Substitutions in an antibody Fv designed against RBM26

The target is human RNA-binding protein 26 (RBM26): TKLELRKVPPELNNISKLNEHFSRFGTLVNLQVAYNGDPEGALIQFATYEEAKKAISSTEAVLNNRFIKVYWHRE

The starting Fv, with its heavy and light chains each numbered sequentially: VH: QVQLQESGAGLVKPSETLSLTCGVAGGSFSGYYWSWIRQPPGKGLEWIGEIYHSGSTNYNPSLKSRVTISVDTSKSQFSLKLSSVTAADTAVYYCARLGYSGFPSWGYFDYWGQGTLVTVSS VL: DIQMTQSPSILSASVGDRVTITCRASQSISSWLAWYQQKPGKAPTLVIYDASSLESGVPSRFSGTESGTEFTLTISSLQPDDFATYYCQQYDSYPLTFGQGTKLEIK

Here is the predicted structure of the unmutated complex.
């Protein structure tokens, strides 16, 4: 249910911006910026797997930046 | 398959605005980024900018002050305007689709138009 | 901006030769590099994406490799159809940038 972002420009790596983009795919239950000490990293957690799958399958660029990388989070 | 076709005036006077349209056929317009790329005669390629079907754009900083890319999703078309042209803007102009091989969208170009030469001459 | 530097600028070779073309990035770009072939009067066509993945329909004599910031396009046995100009292009960050090109000519 968790997605990990990398290469988020630090000026865009904030809760308001990420929530604006990702809430269209489902209910967010956790959102962490600067994840794991990486100023360009973030963690996005959805309530369900289907919502997370919808988000990672979208062709729309995160924050209008096609180089922001989205991965399934490994626990 | 996807076909892209550039159109517009091939001769533009200095200081005026270069204007081109790219028509897209044979595939989905939505869900992709669409780009303009140019090539001066005998020289290499320069990325001008891109647009998503929502109208969101990204431009090469070297051209940003003079470039406008726009989209008409209902016609499966996108366009380029480049203002205040000089002889340095003489080039073959290509439209192209950015390839998608999974999330996130990737920046390589899988389909290209045939290109159209635009000459800037008084 | 990430500068892509190609070498050589011109490469003369004969049919059957093994040829290599090099592209160096001014900083790390991971595997986010494509190679294009362009024949005179035509648009570029995609040959390799993600540094080493062969585009559908491209002959298997084409291959791509990477080492650090250096990327190599190899044609294992040159055919007449392969004489063209080749460009690399990075897509790690904006702006998208291309190498200056390598013209592959018949010897």
């Amino acid at each position: 249910t968790k997605l990990e972002l990398r290469k988020v420009p630090p000026e865009l790596n904030n809760i308001s911006k990420l929530n604006e983009h990702f809430s269209r795919f489902g209910t967010l239950v956790n959102l962490q910026v600067a994840y794991n000490g990486d100023p360009e990293g973030a963690l996005i957690q959805f309530a369900t797997y289907e919502e997370a799958k919808k988000a990672i399958s979208s062709t729309e660029a995160v924050l209008n930046n096609r180089f922001i990388k989205v991965y399934w989070h490994r626990e | 398959q996807v076909q892209l076709q550039e159109s517009g005036a091939g001769l533009v006077k200095p200081s005026e605005t270069l204007s081109l349209t790219c028509g897209v056929a044979g595939g989905s317009f939505s869900g992709y980024y669409w780009s303009w790329i140019r090539q001066p005669p005998g020289k290499g390629l320069e990325w001008i900018g891109e647009i998503y079907h929502s109208g969101s754009t990204n431009y090469n900083p070297s051209l940003k002050s003079r470039v406008t890319i726009s989209v008409d999703t209902s016609k499966s078309q996108f366009s380029l305007k480049l203002s205040s042209v000089t002889a340095a803007d003489t080039a073959v102009y290509y439209c192209a689709r950015l390839g998608y091989s999974g999330f996130p969208s990737w920046g390589y170009f899988d389909y290209w138009g045939q290109g159209t030469l635009v000459t800037v001459s008084s | 901006d990430i500068q892509m530097t190609q070498s050589p600028s011109i490469l003369s070779a004969s049919v059957g030769d093994r040829v290599t073309i090099t592209c160096r990035a001014s900083q790390s770009i991971s595997s986010w590099l494509a190679w294009y072939q362009q024949k005179p009067g035509k648009a570029p066509t995609l040959v390799i994406y993600d540094a080493s993945s062969l585009e559908s329909g491209v002959p298997s004599r084409f291959s791509g490799t990477e080492s650090g910031t250096e990327f190599t396009l190899t044609i294992s046995s040159l055919q007449p159809d392969d004489f063209a100009t080749y460009y690399c292009q990075q897509y790690d960050s904006y702006p998208l940038t291309f190498g200056q090109g390598t013209k592959l000519e018949i010897k």

All structures and binding outcomes here are computed predictions, not laboratory measurements.

1. Problem: A variant has leucine in place of heavy Trp34, serine in place of heavy Asn58 and tyrosine in place of heavy Gly102. Is it predicted to be a stronger binder, a weaker binder or unchanged? Solution: A weaker binder. The substitutions span all three heavy-chain binding loops, but neither this variant nor the start is placed reliably on the target, so contacts cannot explain the loss. The start remains the working design.

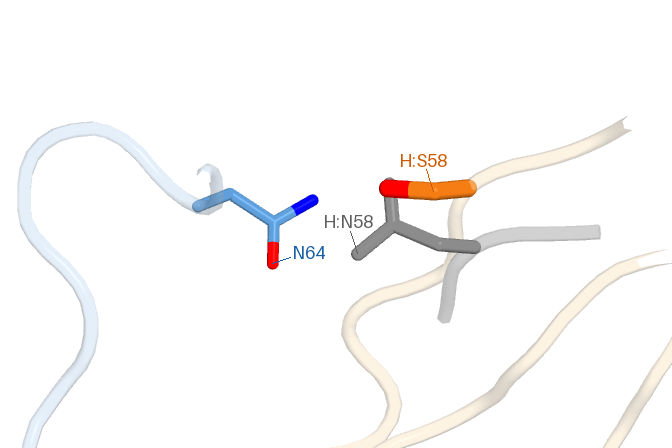
Serine in place of heavy Asn58, with target Asn64; close-ups show old side chains in gray, new ones in orange and target residues in blue. Only one of the repeated predictions is pictured each time, with dashes for its possible hydrogen bonds; some don't hold up in repeat predictions, and the text doesn't count them.

2. Problem: How is the predicted favourability of binding affected by arginine in place of heavy His53 and tyrosine in place of heavy Gly102? Solution: It goes down slightly. Adding positive charge to CDR-H2 and an aromatic ring to CDR-H3 leaves the binding geometry uncertain, and neither substitution is kept.

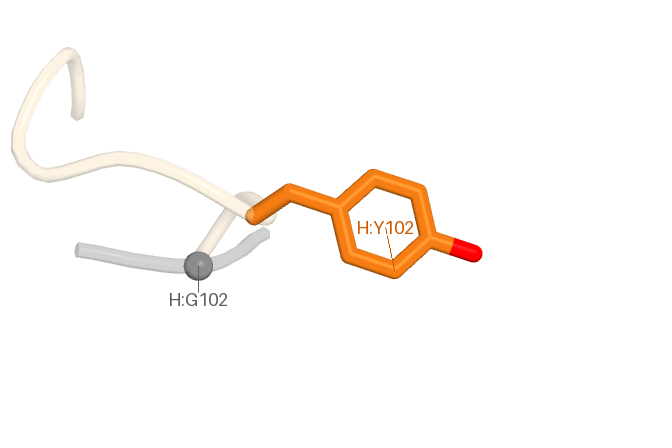
Tyrosine in place of heavy Gly102, with the old binder overlaid on the new pose and no target residue near enough to draw.

3. Problem: With aspartate in place of heavy Leu98, serine in place of heavy Gly99 and tyrosine in place of heavy Gly102, would the modelled complex be more or less stable? Solution: About equally stable. This more polar CDR-H3 still yields no dependable contacts to interpret, and the working design stands.

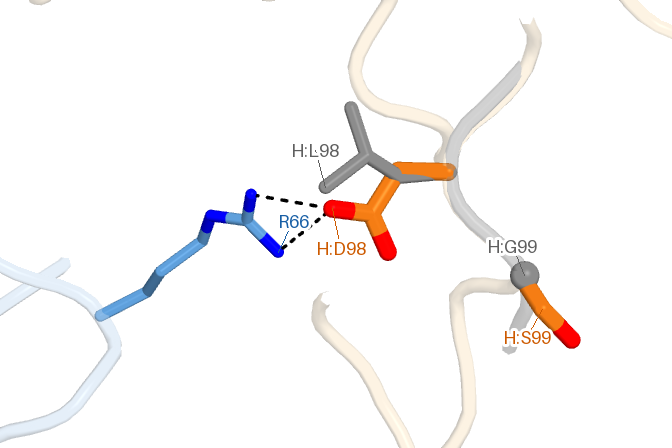
Aspartate and serine in place of heavy Leu98 and Gly99, with target Arg66 and the old binder overlaid on the new pose.

4. Problem: Describe the predicted binding consequence of asparagine in place of heavy Phe103 and methionine in place of light Tyr94. Solution: Improvement. A defined pose emerges. In CDR-H3, heavy Asn103 hydrogen-bonds to the backbone of target Ile56, which a phenylalanine side chain cannot do. In CDR-L3, light Met94 rests against target Phe67, a natural nonpolar pairing. Their separate contributions are unknown, and both enter the working design.

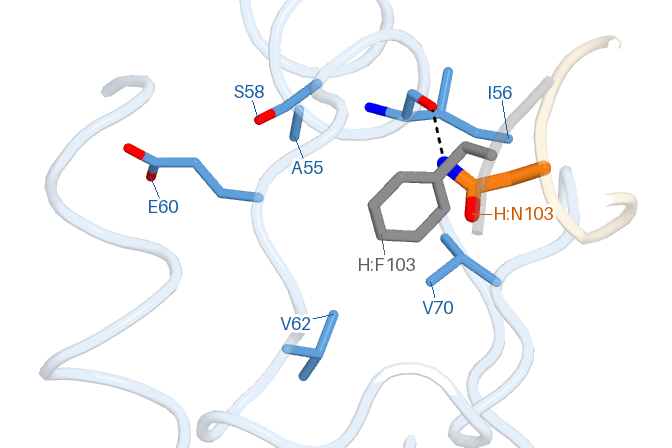
Asparagine in place of heavy Phe103, with target residues including Ala55, Ile56 and Ser58.

5. Problem: Judge the variant with tyrosine in place of heavy Gly102, leucine in place of heavy Asn103 and tyrosine in place of light Met94: does predicted binding drop? Solution: Yes, it drops sharply. Leucine cannot reproduce the side-chain hydrogen bond to target Ile56, the methionine that met target Phe67 is gone, and the pose becomes uncertain. No single substitution can be blamed, and none is kept.

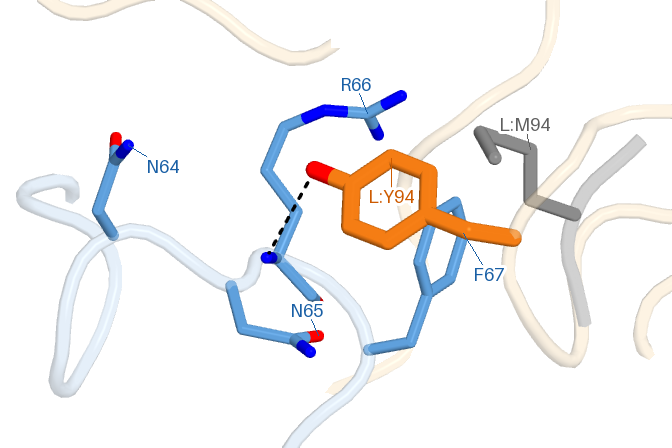
Tyrosine in place of light Met94, with target Asn64, Asn65, Arg66 and Phe67.

6. Problem: If I introduce tyrosine in place of heavy Gly102, phenylalanine in place of heavy Asn103 and tyrosine in place of light Met94, does predicted binding go down? Solution: Yes, it falls steeply. This amounts to the starting sequence plus heavy Tyr102. Like the start, it has no trustworthy placement, so the working design retains the residues that contact target Ile56 and Phe67.

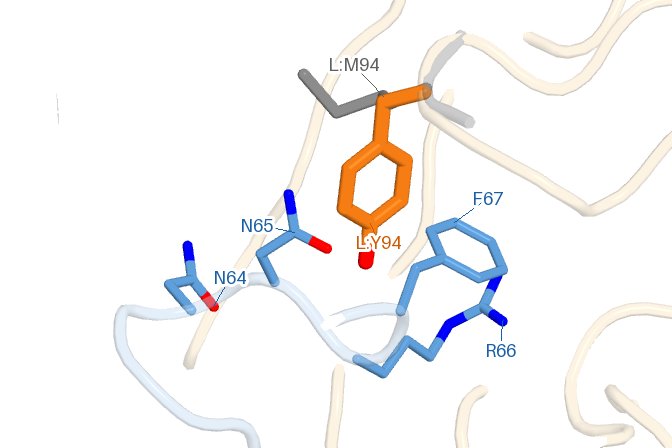
Tyrosine in place of light Met94, with target Asn64 through Phe67 and the old binder superposed on the new pose.

7. Problem: Sort the variant with tyrosine in place of both heavy Gly102 and light Met94 into a predicted bin: stronger binder, weaker binder or no change. Solution: Weaker binder. Heavy Gly102 has no lasting contact to lose, whereas light Met94 lies against target Phe67. With both replaced, the pose is unreliable, suggesting that heavy Asn103 cannot secure it in this setting. The variant is dropped.

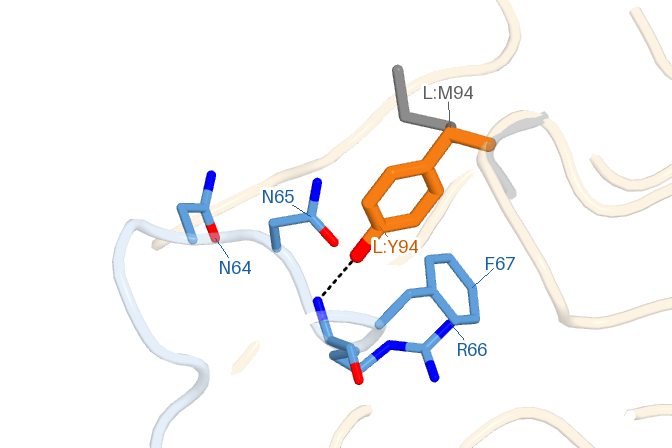
Tyrosine in place of light Met94, the old binder overlaid on the new pose, with target Asn64 through Phe67.

8. Problem: How does the computed favourability of binding respond to glycine in place of heavy Leu98, tyrosine in place of heavy Gly102, aspartate in place of heavy Ser105 and tyrosine in place of light Met94? Solution: It is essentially unaffected, although the pose shifts. Where heavy Leu98 only grazes target Arg66, glycine makes a backbone hydrogen bond. At two positions previously without steady contacts, heavy Tyr102 meets target Thr59 and heavy Asp105 forms a salt bridge with target Lys69. Light Tyr94 covers target Asn65 as well as Phe67. Elsewhere, hydrogen bonds to target Asn64 appear, while some heavy-chain packing against target Arg66, Thr59 and Tyr71 disappears. Gains and losses may cancel, and nothing is carried forward.

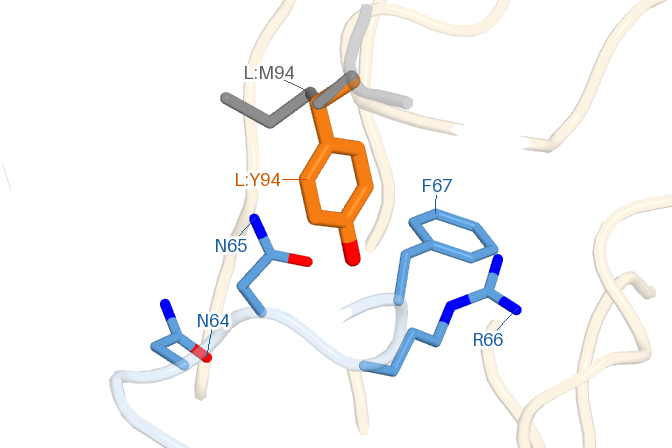
Tyrosine in place of light Met94, with target Asn64 through Phe67 and the old binder laid over the new pose.

9. Problem: If the binder took tyrosine in place of heavy Gly102, isoleucine in place of heavy Asn103 and tyrosine in place of light Met94, would the predicted complex be more or less stable? Solution: Less stable. Isoleucine lacks the amide that bonds to target Ile56, but the seventh variant declines even with that amide, so its loss is unlikely to be the whole explanation. No credible pose emerges, and the working design stays.

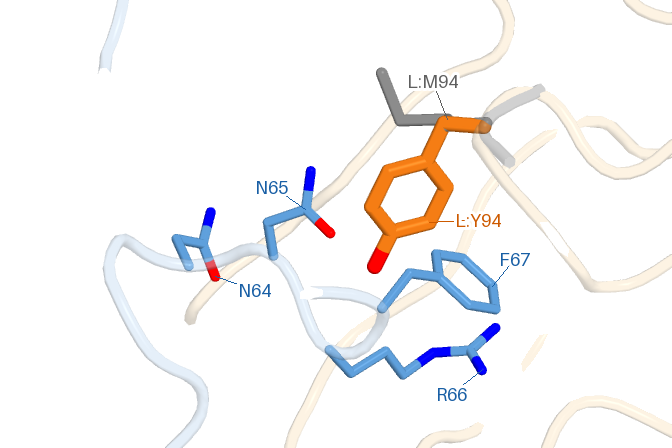
Tyrosine in place of light Met94, the old binder superposed on the new pose, with target Asn64 through Phe67.

10. Problem: Give a verdict on the predicted binding effect of glycine in place of heavy Leu98, arginine in place of light Ser93 and tyrosine in place of light Met94. Solution: Improvement. Light Ser93 merely brushes target Lys7 and Phe67, whereas the long, positive arginine forms a salt bridge with target Glu40, though near the like charge of Lys7. Light Tyr94 spans target Asn65 and Phe67, and heavy Gly98 gives up leucine's faint contact with target Arg66. The pose shifts: heavy Thr57 and Asn58 hydrogen-bond to target Asn64, and heavy Ser105 to target Arg66, while heavy Glu50, Tyr100 and Pro104 lose their packing. The eighth variant shares heavy Gly98 and light Tyr94 and rearranges similarly, so that pair may encourage the shift. All three substitutions join the working design, with none individually credited.

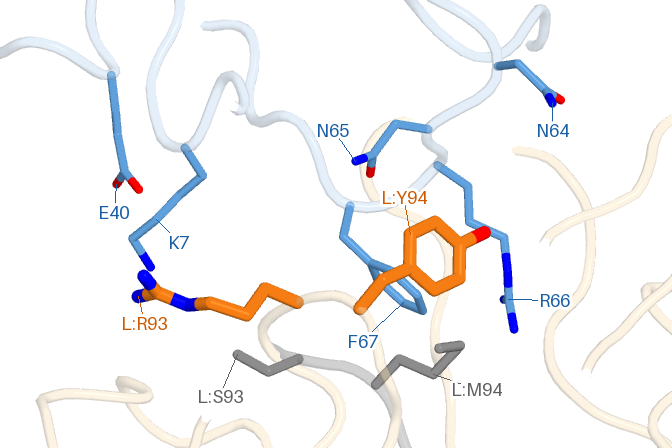
Arginine and tyrosine in place of light Ser93 and Met94, with target Lys7, Glu40 and Asn64 through Phe67.

11. Problem: Judge asparagine in place of heavy Gly31: does modelled binding drop? Solution: No, it holds steady. Neither residue engages the target consistently from this CDR-H1 position. Contacts with target Arg66 and Thr59 appear elsewhere without a clear benefit, and glycine stays.

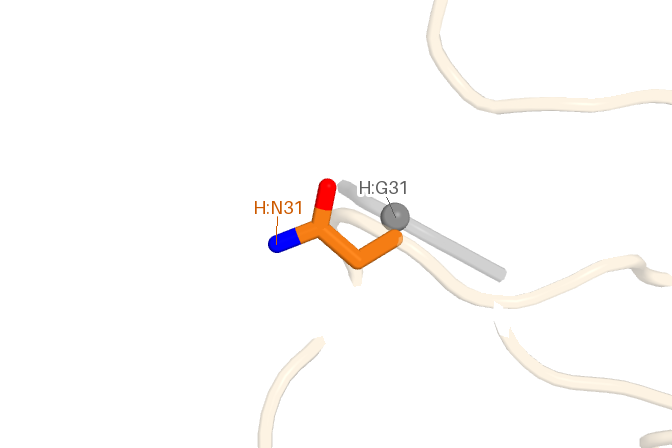
Asparagine in place of heavy Gly31, with no target residue close enough to show.

12. Problem: If I introduce proline in place of heavy Gly99, phenylalanine in place of heavy Tyr100 and lysine in place of heavy Gly102, is binding expected to go down? Solution: No, it stays about level. The glycines only skim target Arg66 and Thr59, and none of the replacements finds a lasting partner. New hydrogen bonds elsewhere, to target Ser58 and Lys7, bring no evident net gain, so the variant is set aside.

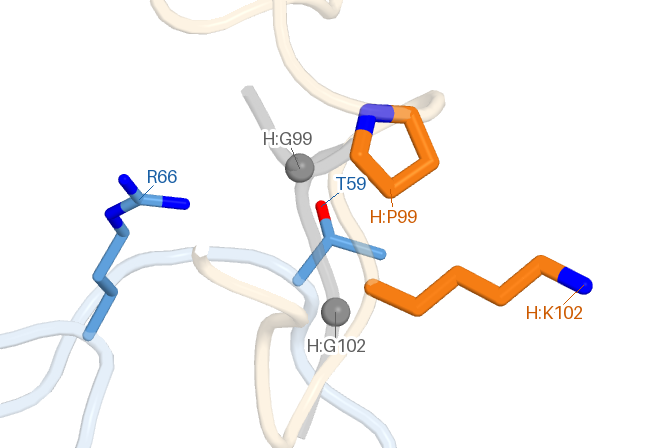
Lysine and proline in place of heavy Gly102 and Gly99, with target Thr59 and Arg66.

13. Problem: Which predicted bin fits phenylalanine in place of heavy Tyr100 alone: stronger binder, weaker binder or no change? Solution: No appreciable change. Neither ring holds a contact with the target in this pose, which probably makes the hydroxyl dispensable. Light Asp92 gains packing against target Lys7, but the working design keeps its tyrosine.

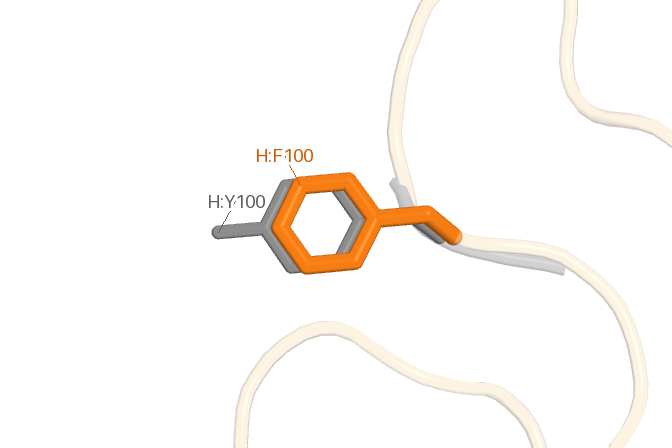
Phenylalanine in place of heavy Tyr100, with no target residue within drawing range.

14. Problem: How is the predicted favourability of binding affected by aspartate in place of heavy Ser105? Solution: It goes up. Serine hydrogen-bonds to and rests against target Arg66, while the negative aspartate forms a salt bridge with target Lys69. Backbone hydrogen bonds also appear from heavy Gly98 to target Arg66, heavy Pro104 to target Lys69 and light Asp92 to target Lys7, and light Arg93 no longer crowds that last lysine's charge. Made alone, this substitution earns the credit, plausibly through charge pairing that settles the neighbouring loops. It enters the working design.

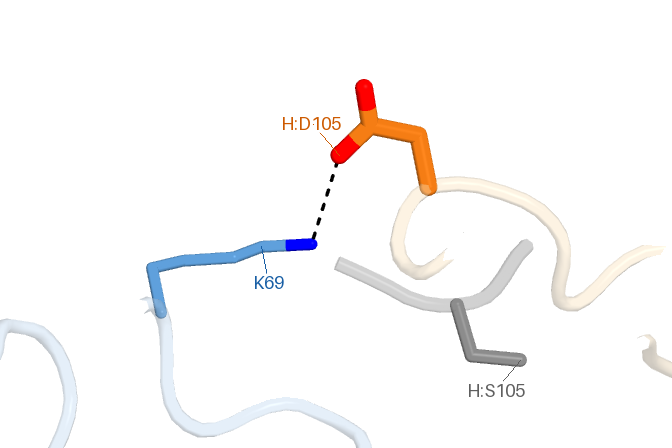
Aspartate in place of heavy Ser105, with target Lys69 and the old binder overlaid on the new pose.

15. Problem: With tyrosine in place of heavy Gly102 and phenylalanine in place of heavy Asn103, would the computed complex be more or less stable? Solution: Slightly less stable. Neither outgoing residue has a persistent target contact at this stage. Heavy Tyr102 gains packing against target Thr59, while heavy Phe103 finds no steady partner. These contacts do not explain the small decline, and neither substitution is kept.

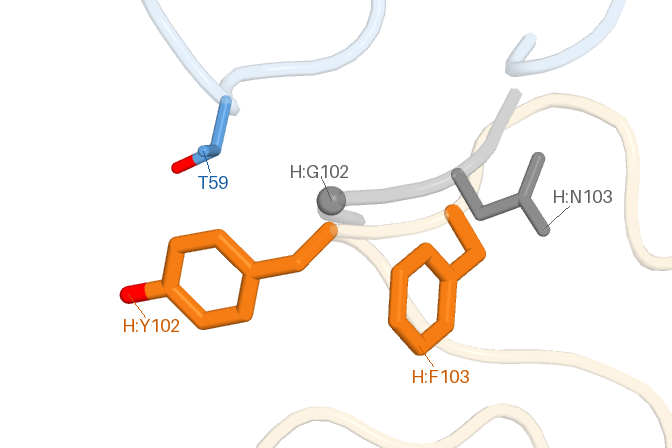
Tyrosine and phenylalanine in place of heavy Gly102 and Asn103, with target Thr59.

The best design overall is the fourteenth variant: VH: QVQLQESGAGLVKPSETLSLTCGVAGGSFSGYYWSWIRQPPGKGLEWIGEIYHSGSTNYNPSLKSRVTISVDTSKSQFSLKLSSVTAADTAVYYCARGGYSGNPDWGYFDYWGQGTLVTVSS VL: DIQMTQSPSILSASVGDRVTITCRASQSISSWLAWYQQKPGKAPTLVIYDASSLESGVPSRFSGTESGTEFTLTISSLQPDDFATYYCQQYDRYPLTFGQGTKLEIK

It carries glycine in place of heavy Leu98, asparagine in place of heavy Phe103, aspartate in place of heavy Ser105 and arginine in place of light Ser93, with light Tyr94 restored. It is predicted to bind far better than the start, with moderate confidence in the modelled interface.

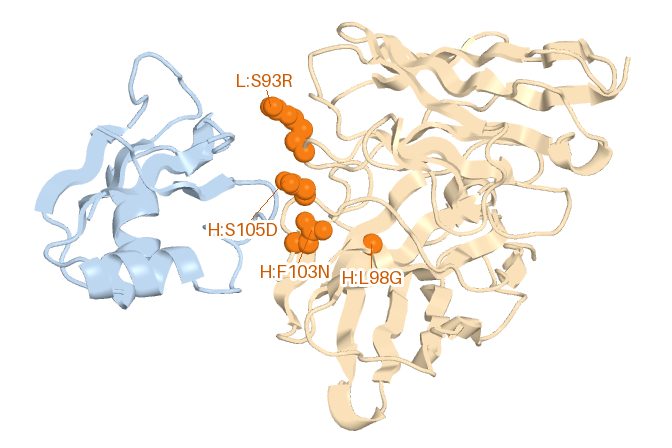
The whole final complex, with the target pale blue, the binder pale orange and side chains that differ from the start as orange spheres.

For this target, the predictions favour complementary charges on CDR-H3 and CDR-L3: acidic heavy Asp105 for target Lys69, acidic light Asp92 for target Lys7 and basic light Arg93 for target Glu40. Target Arg66 is met by acidic heavy Glu50, aromatic heavy Tyr33 and the backbones of heavy Gly98 and Trp106. Target Phe67 suits aromatic and nonpolar partners, here light Tyr94 and Leu96. Heavy Thr57 and Asn58 supply hydrogen bonds to target Asn64, and small heavy Ser101 fits against target Thr59.

The predictions give no support to large hydrophobic side chains in place of heavy Asn103 or added bulk at heavy Gly102, although these appear only alongside other substitutions. They also suggest avoiding positive charge close to target Lys7, and expecting little from modest changes at heavy Gly31 or Tyr100, which lack steady contacts in this pose.